Researcher: The target is the heavy metal transport/detoxification protein from Natronorubrum bangense, perhaps one domain of it. The binder, a minibinder of 86 residues, covers a largely acidic face made of helix and loop.
Target sequence: MIGCRESSDVSYTENTPVRYPTSPKTERSLPSRPETPAMKQTTLEVTGMACDGCEATVTDALEALEGVASATADHEAGEVRVEHDETTVDEITVSGTIEDAGYDVAT
Starting binder: VSNDEELEKEKLIKRFKNMHRIVKRFEKKYKRAKRNSDGGDGDNLKKLIKIEKKYQAYKDHNDELREKLKEEFGMTDEEIDEILKQ

Co-folded model of the target and the binder:
Amino acid sequence: MIGCRESSDVSYTENTPVRYPTSPKTERSLPSRPETPAMKQTTLEVTGMACDGCEATVTDALEALEGVASATADHEAGEVRVEHDETTVDEITVSGTIEDAGYDVAT
Amino acid sequence: VSNDEELEKEKLIKRFKNMHRIVKRFEKKYKRAKRNSDGGDGDNLKKLIKIEKKYQAYKDHNDELREKLKEEFGMTDEEIDEILKQ
Repeated sequence: MIGCRESSDVSYTENTPVRYPTSPKTERSLPSRPETPAMKQTTLEVTGMACDGCEATVTDALEALEGVASATADHEAGEVRVEHDETTVDEITVSGTIEDAGYDVAT
Repeated sequence: VSNDEELEKEKLIKRFKNMHRIVKRFEKKYKRAKRNSDGGDGDNLKKLIKIEKKYQAYKDHNDELREKLKEEFGMTDEEIDEILKQ
């Protein structure tokens, strides 16, 4: 395979957090810290998701909640990550929404 | 400017209503699972036990939020039930 160009530094910038917003001095880092506007990042261990369709079902149900900013599901890791306003949508409501969709939350 | 207490009350009401919706959905699942298990089928009994446990956990949490509304904001059960009627 010739023609693979190794000048790919540019291509990995899209998905690599190394290109973080260049304001690390204010240090709004990824760890679930309440440094965003009253939002909490919660990671739940979820079983029963078998495919990408299951991921979409979970994320759609979570994003329909008022107070959920984003949701990401990874069926291979068995994880669901949610950014939510815990004063209006608490972790137990997040768990209940996932289980209502038909999946099991382990934590 | 309304005071911070009224804002906190509205947030807790919203949290309570969100959890209440989950409780009602699991109540329906529980009633269905209970009807399906009346024949003594072992697989349906296992499903009933799972659903009952989840329903009770969500109901207990919703009851805790109701108690917070009563204790922290002086709401009565009648006022809380009225909010759920909309």
What does that face offer, and how does the starting binder hold it?

Modeller: The target's helical part runs from Ile92 to Asp100, with Gly96 and Thr97 between. Around it lie loops carrying Glu66, Asp85, Thr88, Asp90 and Asp104. From the binder's first helix, Arg15, Arg25 and Lys29 form salt bridges with target Asp90, Asp100 and Asp100 in turn, while Ile22 and Phe26 lie against the target helix. The second helix adds Lys54, Tyr58 and His61. Structures and binding outcomes here are all calculated; none is a laboratory measurement.

Researcher: Round one makes two changes, S2P in the leading loop and K54R in the second helix. What happens?

Modeller: Computed binding goes up, and both changes join the parent sequence. Pro2, like Ser2, has no lasting target contact. Residue 54 still rests on target Glu99, but its salt bridge moves from Asp104 to Glu99, and Tyr58 loses its hydrogen bond to Glu99. The contacts don't show which change helps.

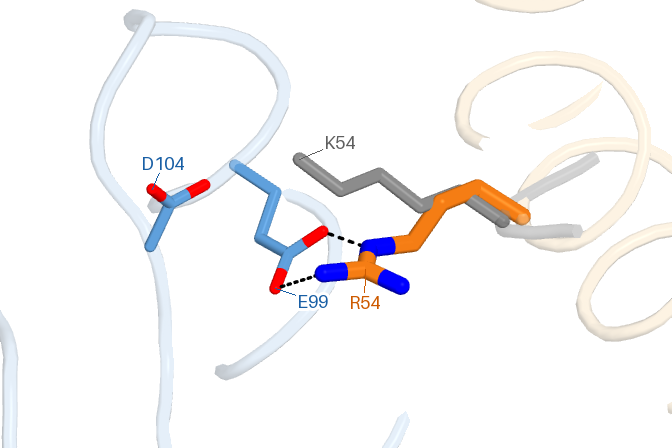
K54R near target Glu99 and Asp104, with the old side chain gray, the new one orange and the target's residues blue. The close-ups each come from a single predicted structure, whose polar contacts are dashed; the text counts only contacts that most of the models share.

Researcher: Next is K14G, in the first helix.

Modeller: It scores far below the parent sequence, which stays. Lys14 has a salt bridge with target Glu66 and lies on Thr88; Gly14 keeps only a trace of the Thr88 contact. Binder Lys11 also comes off Thr88, though Tyr58 gains a hydrogen bond to Glu99. The likely reason is that glycine has no side chain to fill the space.

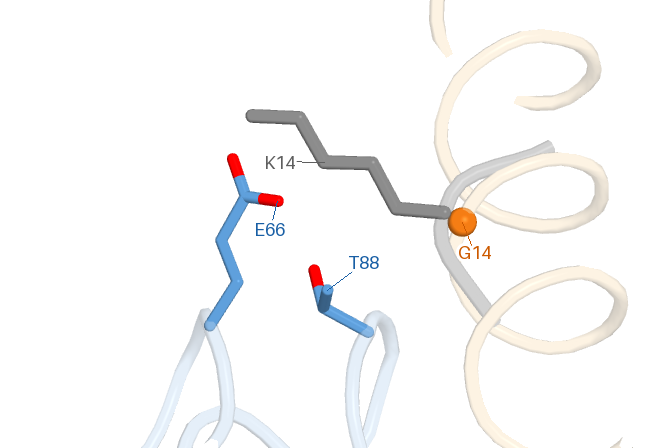
K14G beside target Glu66 and Thr88.

Researcher: Now two changes in the second helix, Y58F and H61F.

Modeller: Predicted binding is sharply reduced, so neither is kept. In the parent, Tyr58 lies on target Ile92 and Gly96, and His61 touches Asp90 and Ile92, with a hydrogen bond to Asp90. The variant's modelled pose is too uncertain to read new contacts. Losing polar groups may matter, but the pair can't be separated.

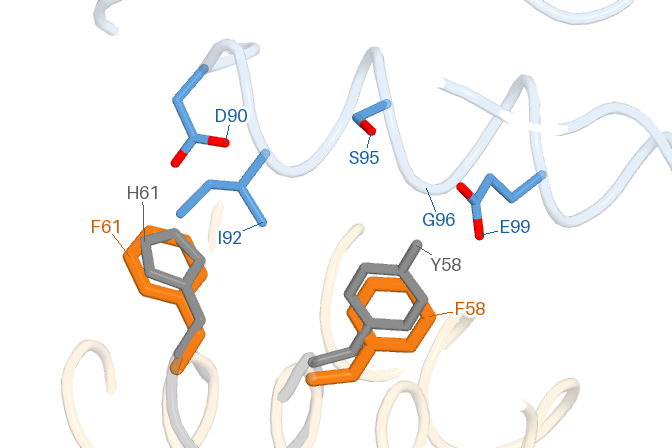
Y58F and H61F, laid onto the earlier design's pose, near target Asp90, Ile92, Ser95, Gly96 and Glu99.

Researcher: What about I22M with F26M, both in the first helix?

Modeller: Far below the parent sequence again, and dropped. Ile22 normally sits on target Gly96 and Thr97, and Phe26 on Glu99 and Asp100. No dependable pose emerges for the two methionines. Flexible side chains may suit this spot less well than the originals, though which one does the harm is unclear.

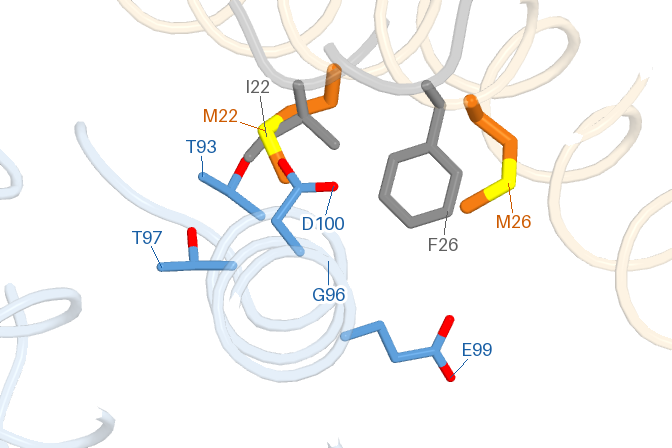
I22M and F26M near target Thr93, Gly96, Thr97, Glu99 and Asp100.

Researcher: V1S alters the very first residue.

Modeller: Predicted binding is improved, and V1S becomes part of the parent sequence. Neither Val1 nor Ser1 holds a lasting contact with the target, so the interface offers no explanation.

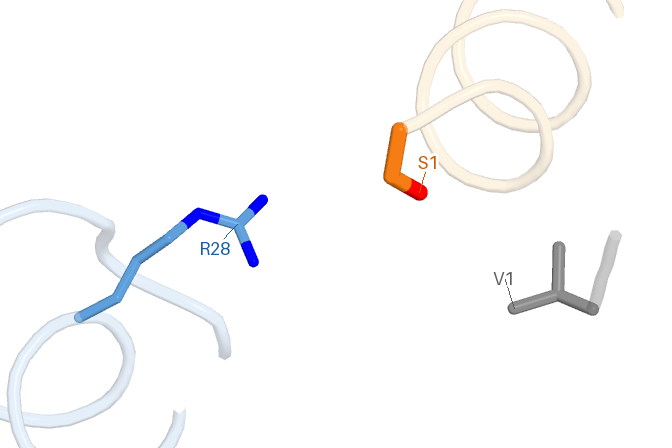
V1S near target Arg28, with the old binder laid onto the new pose.

Researcher: F26Q and Y58R come together, one on each helix.

Modeller: Computed binding falls a long way, and the parent sequence stands. Two aromatic residues are replaced by polar ones, where Phe26 lies on target Glu99 and Asp100 and Tyr58 on Ile92 and Gly96. The new pose is not trustworthy. Loss of aromatic surface is a plausible cause, shared between the two.

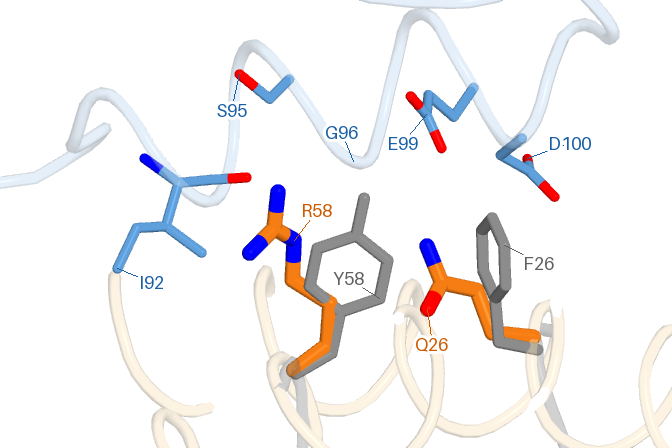
Y58R and F26Q, laid onto the earlier design's pose, near target Ile92, Ser95, Gly96, Glu99 and Asp100.

Researcher: Then D4M and F26W, both in the first helix.

Modeller: This is expected to hurt badly, and it isn't adopted. Asp4 has no lasting target contact in the parent, whereas Phe26 covers target Glu99 and Asp100. With the variant's pose unreliable, the contacts cannot say which change is to blame.

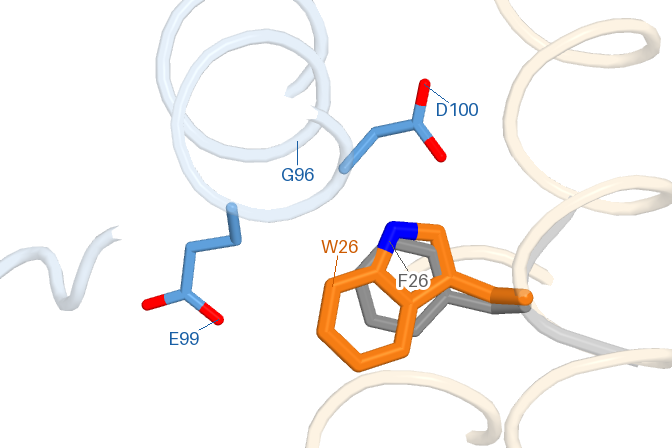
F26W, laid onto the earlier design's pose, near target Gly96, Glu99 and Asp100.

Researcher: R54K puts lysine back at 54, by itself.

Modeller: Predicted binding is essentially unchanged, so the parent sequence keeps Arg54. Lys54 stays on target Glu99 and has salt bridges with both Glu99 and Asp104, against Glu99 alone for arginine. Tyr58 gains hydrogen bonds to Glu99 and to the backbone of Gly96. Positive charge is probably what counts here, since both residues carry it.

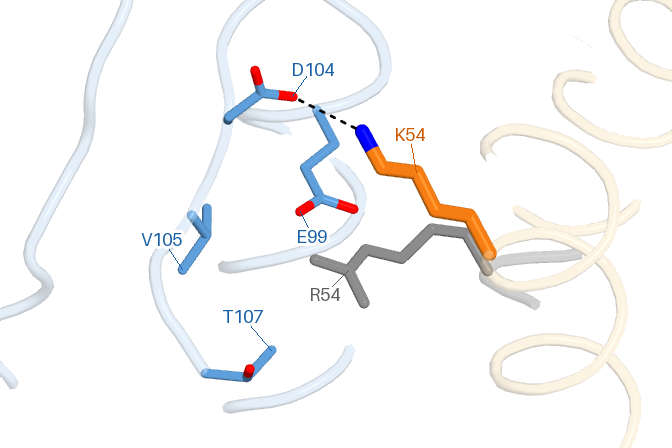
R54K near target Glu99, Asp104, Val105 and Thr107.

Researcher: R54N and Y58I change two neighbours on the second helix.

Modeller: The pair scores far below the parent sequence and is discarded. Arg54 has its salt bridge with target Glu99, and Tyr58 rests on Ile92 and Gly96. The variant gives no firm pose. Asparagine removes a charge and isoleucine an aromatic ring; either loss could contribute.

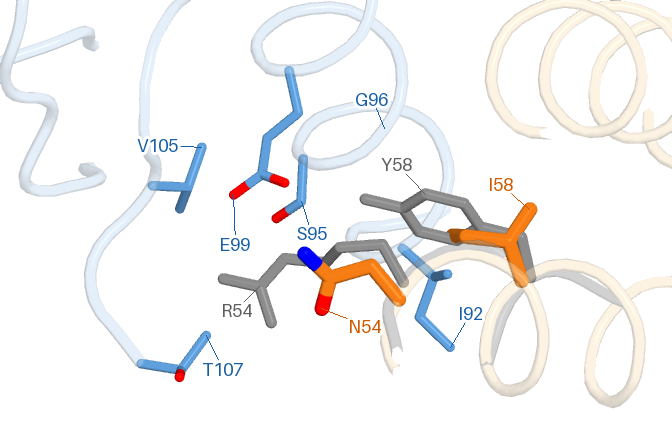
Y58I and R54N, laid onto the earlier design's pose, near target Ile92, Ser95, Gly96, Glu99, Val105 and Thr107.

Researcher: F26W is tried again, now without a partner.

Modeller: Computed binding drops steeply, and Phe26 stays. Yet Trp26 touches the same target residues, Glu99 and Asp100, and Tyr58 even gains a hydrogen bond to Glu99. The contact list doesn't explain the fall; tryptophan's larger size may be the problem.

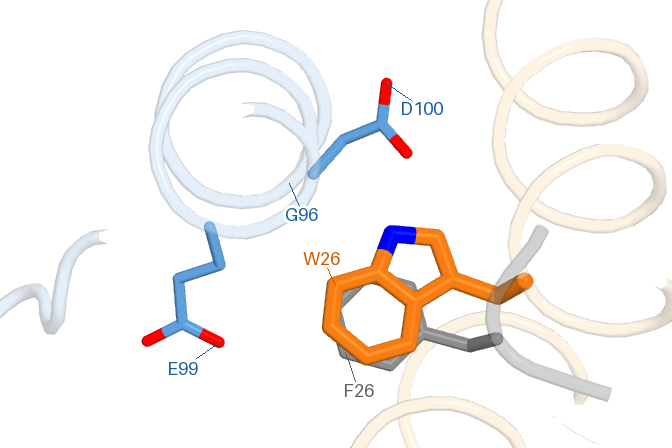
F26W near target Gly96, Glu99 and Asp100.

Researcher: K14I is paired with R54K.

Modeller: No real difference in predicted binding, so the parent sequence is kept. Ile14 gives up the salt bridge with target Glu66 but lies against both Glu66 and Thr88. Lys54 preserves the contact and salt bridge with Glu99, and Tyr58 gains a hydrogen bond there. Side-chain bulk at 14 may make up for the lost charge.

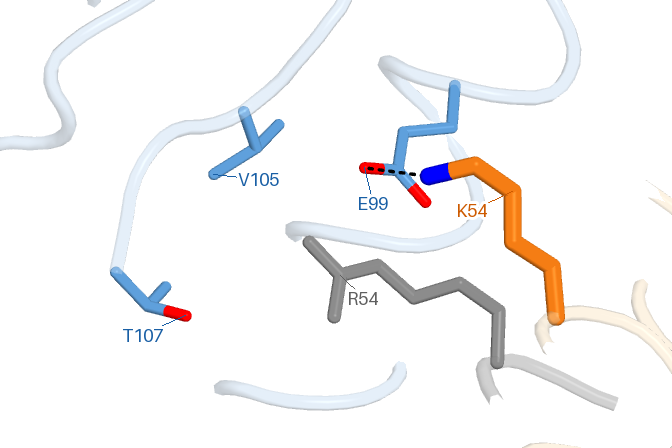
R54K near target Glu99, Val105 and Thr107.

Researcher: R15Y and I22F are next, both in the first helix.

Modeller: Predicted binding is greatly reduced, and both are rejected. Arg15 holds target Asp90 by a salt bridge and touches Thr87 and Thr88; Ile22 covers Gly96 and Thr97. The new pose can't be relied on. Tyrosine lacks arginine's positive charge, a likely handicap beside Asp90, but I22F may share the blame.

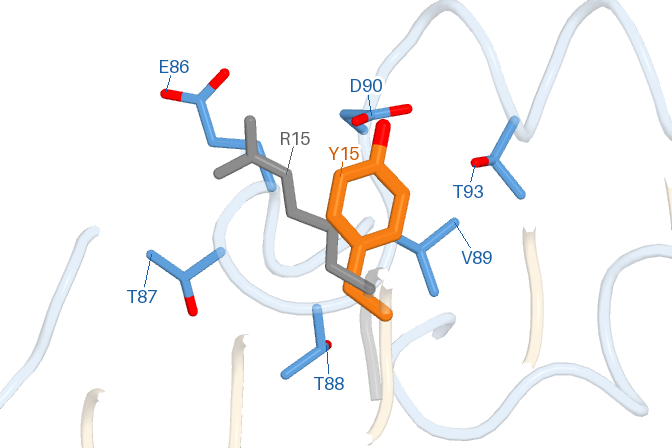
R15Y, laid onto the earlier design's pose, near target Glu86, Thr87, Thr88, Val89, Asp90 and Thr93.

Researcher: And F26L with K50N, one on each helix?

Modeller: Far below the parent sequence, which remains in place. Leu26 keeps target Glu99 but loses Asp100, and Asn50 gives up the Lys50 salt bridge with Asp104 for slight contact. Lys29's salt bridge with Asp100 goes too, as do Lys11's contact with Thr88 and Asn18's hydrogen bond to its backbone. Tyr58 gains only Ser95. Lost aromatic surface and lost charge are both possible causes.

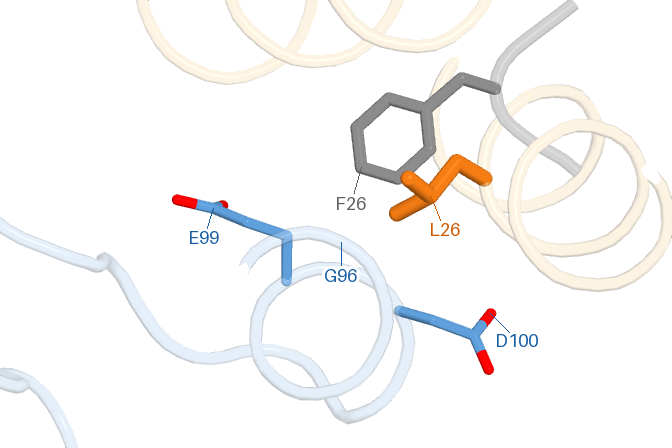
F26L near target Gly96, Glu99 and Asp100.

Researcher: M19N is a single change, midway along the first helix.

Modeller: It is expected to hurt a great deal, so Met19 stays. Met19 rests on target Ile92; Asn19 instead hydrogen-bonds to Asp90 and Thr93. Arg54 and Tyr58 gain polar contacts as well, while His61 comes off Asp90. More polar contacts don't rescue the design, perhaps because a greasy side chain has been lost.

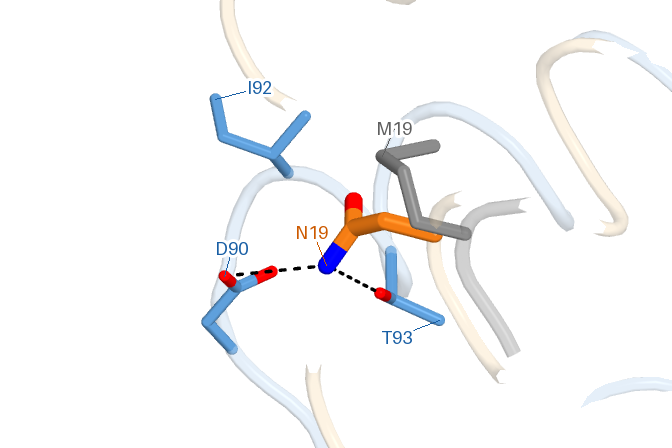
M19N near target Asp90, Ile92 and Thr93.

Researcher: K14T and N18Q sit one turn apart on the first helix.

Modeller: Together they score above the parent sequence and are carried forward. Thr14 loses the salt bridge with target Glu66 but lies against it and Thr88. Asn18 hydrogen-bonds to the backbone of Thr88; Gln18 reaches the backbones of both Glu66 and Thr88 and rests on Glu66. Lys11 gains a salt bridge with Asp85 and Arg54 one with Asp104, while Met19 leaves Ile92. Glutamine's extra length may help, but the changes aren't tested apart.

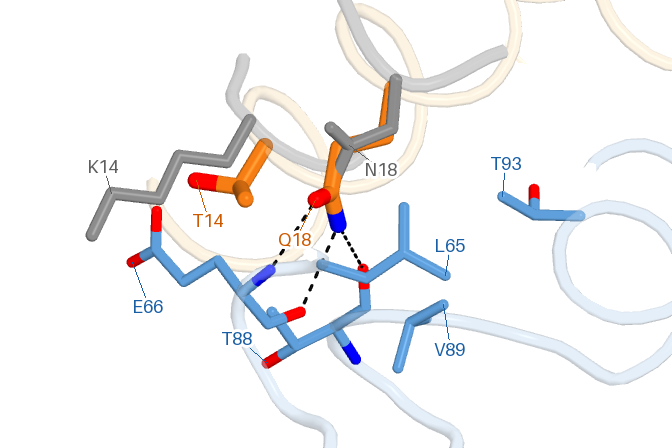
N18Q and K14T near target Leu65, Glu66, Thr88, Val89 and Thr93.

Researcher: Now L7N in the first helix and Y58R in the second.

Modeller: Computed binding goes down, plainly but less drastically than in many rounds, and the changes are dropped. Position 7 has no lasting target contact either way. Tyr58 lies on target Ile92 and Gly96 and hydrogen-bonds to Glu99 and the backbone of Gly96; Arg58 swaps this for a salt bridge with Glu99 and a hydrogen bond to Ser95. The added charge seemingly doesn't repay the lost aromatic ring, though L7N could also play a part.

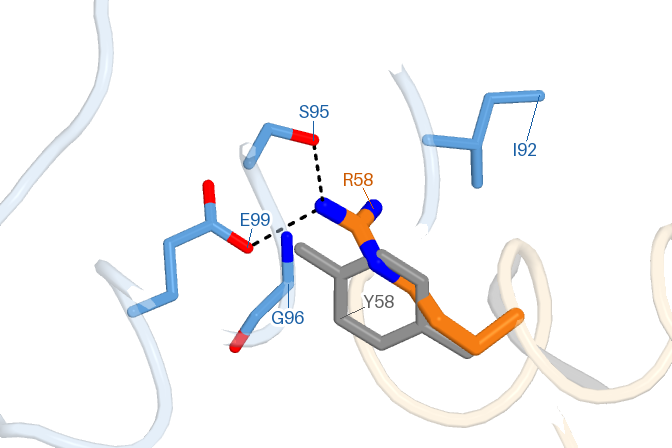
Y58R near target Ile92, Ser95, Gly96 and Glu99.

Researcher: T14I and R25W, both in the first helix?

Modeller: Well below the parent sequence, so neither is taken up. Ile14 touches target Glu66 and Thr88 just as Thr14 does. Trp25 still contacts and hydrogen-bonds to Asp100 but loses Arg25's salt bridge, and Lys29 loses its hydrogen bond to Asp100's backbone. The missing positive charge at 25 is the likelier cause, not a proven one.

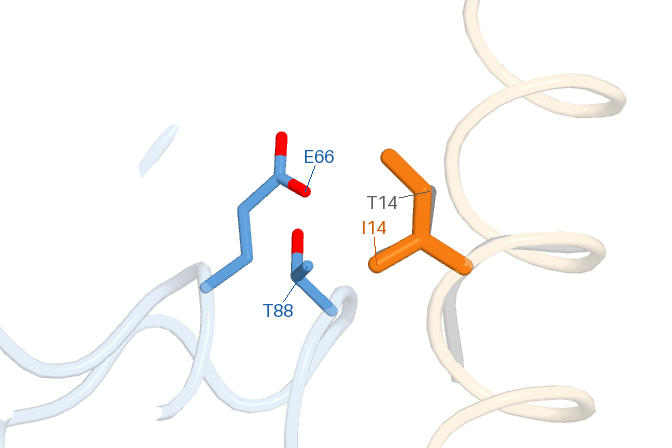
T14I near target Glu66 and Thr88.

Researcher: E10R goes with Y58F, one change on each helix.

Modeller: Predicted binding is about level, and the parent sequence stays as it is. Residue 10 has no lasting target contact before or after. Phe58 still lies on target Ile92 and Gly96 but loses both of tyrosine's hydrogen bonds; Arg54 also loses its salt bridge with Asp104. The aromatic ring may matter more than the hydroxyl, unless E10R offsets a loss.

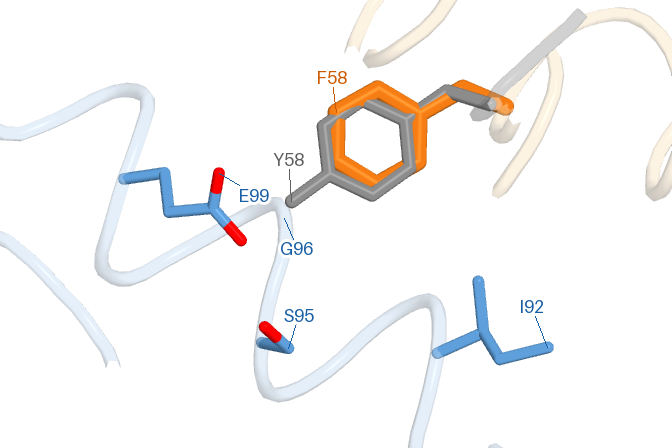
Y58F near target Ile92, Ser95, Gly96 and Glu99.

Researcher: What do K29T and H61F do together?

Modeller: They score below the parent sequence, and neither is kept. Lys29's salt bridge and hydrogen bond at target Asp100 vanish, as Thr29 has no lasting contact. Phe61 still touches Asp90 and Ile92 but can't hydrogen-bond to Asp90. Lys11 also loses its salt bridge with Asp85. Lost charge at 29 is a reasonable suspect, with H61F possibly adding to it.

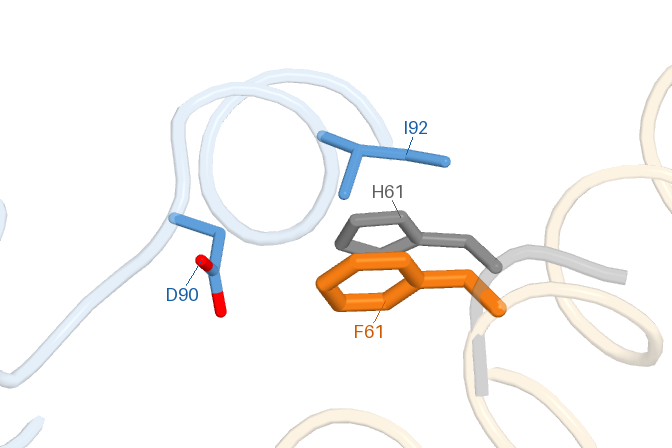
H61F near target Asp90 and Ile92.

Researcher: Which design is best overall?

Modeller: The one carrying S2P, K54R, V1S, K14T and N18Q. Its computed binding is far above the starting binder's, and its modelled interface is confident.
Best design: SPNDEELEKEKLITRFKQMHRIVKRFEKKYKRAKRNSDGGDGDNLKKLIKIEKRYQAYKDHNDELREKLKEEFGMTDEEIDEILKQ

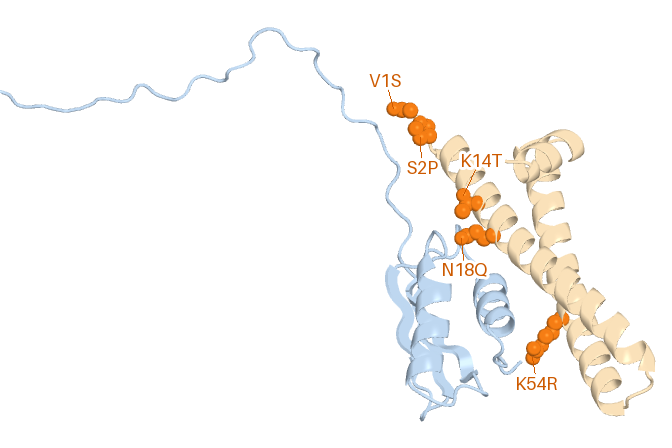
The whole complex, target pale blue and binder pale orange, with the side chains that differ from the start as orange spheres.

Researcher: So what does this target want from a binder?

Modeller: The predictions favor positive charge facing its acidic residues: Arg15 to Asp90, Arg25 and Lys29 to Asp100, Lys50 to Asp104, and Lys11 to Asp85. Replacements at 15, 25, 29 and 50 all score lower, but always alongside another change. At 54, lysine and arginine perform alike.

Between those charges, the target helix favors fitted, mostly nonpolar side chains. Phe26 is the clearest case: tryptophan fails there even alone, and leucine, methionine and glutamine fail in pairs. Ile22 is best left alone, though it is only tested in pairs. Position 58 favors an aromatic ring, with tyrosine and phenylalanine close; arginine and isoleucine appear only in poorer pairs. His61 looks worth keeping, since both pairs containing H61F score lower.

Met19 is preferred to asparagine, yet the best design lacks its Ile92 contact, so the reason is unsettled. Position 14 needs a side chain but not a charge: glycine is poor, isoleucine is tolerated alongside R54K, and threonine works with Gln18, which holds the loop backbone at Glu66 and Thr88. Ser1 helps for reasons the contacts don't reveal. The changes to avoid are those that strip charge near the acidic residues, empty position 14, or disturb Phe26, even when the contact list looks intact.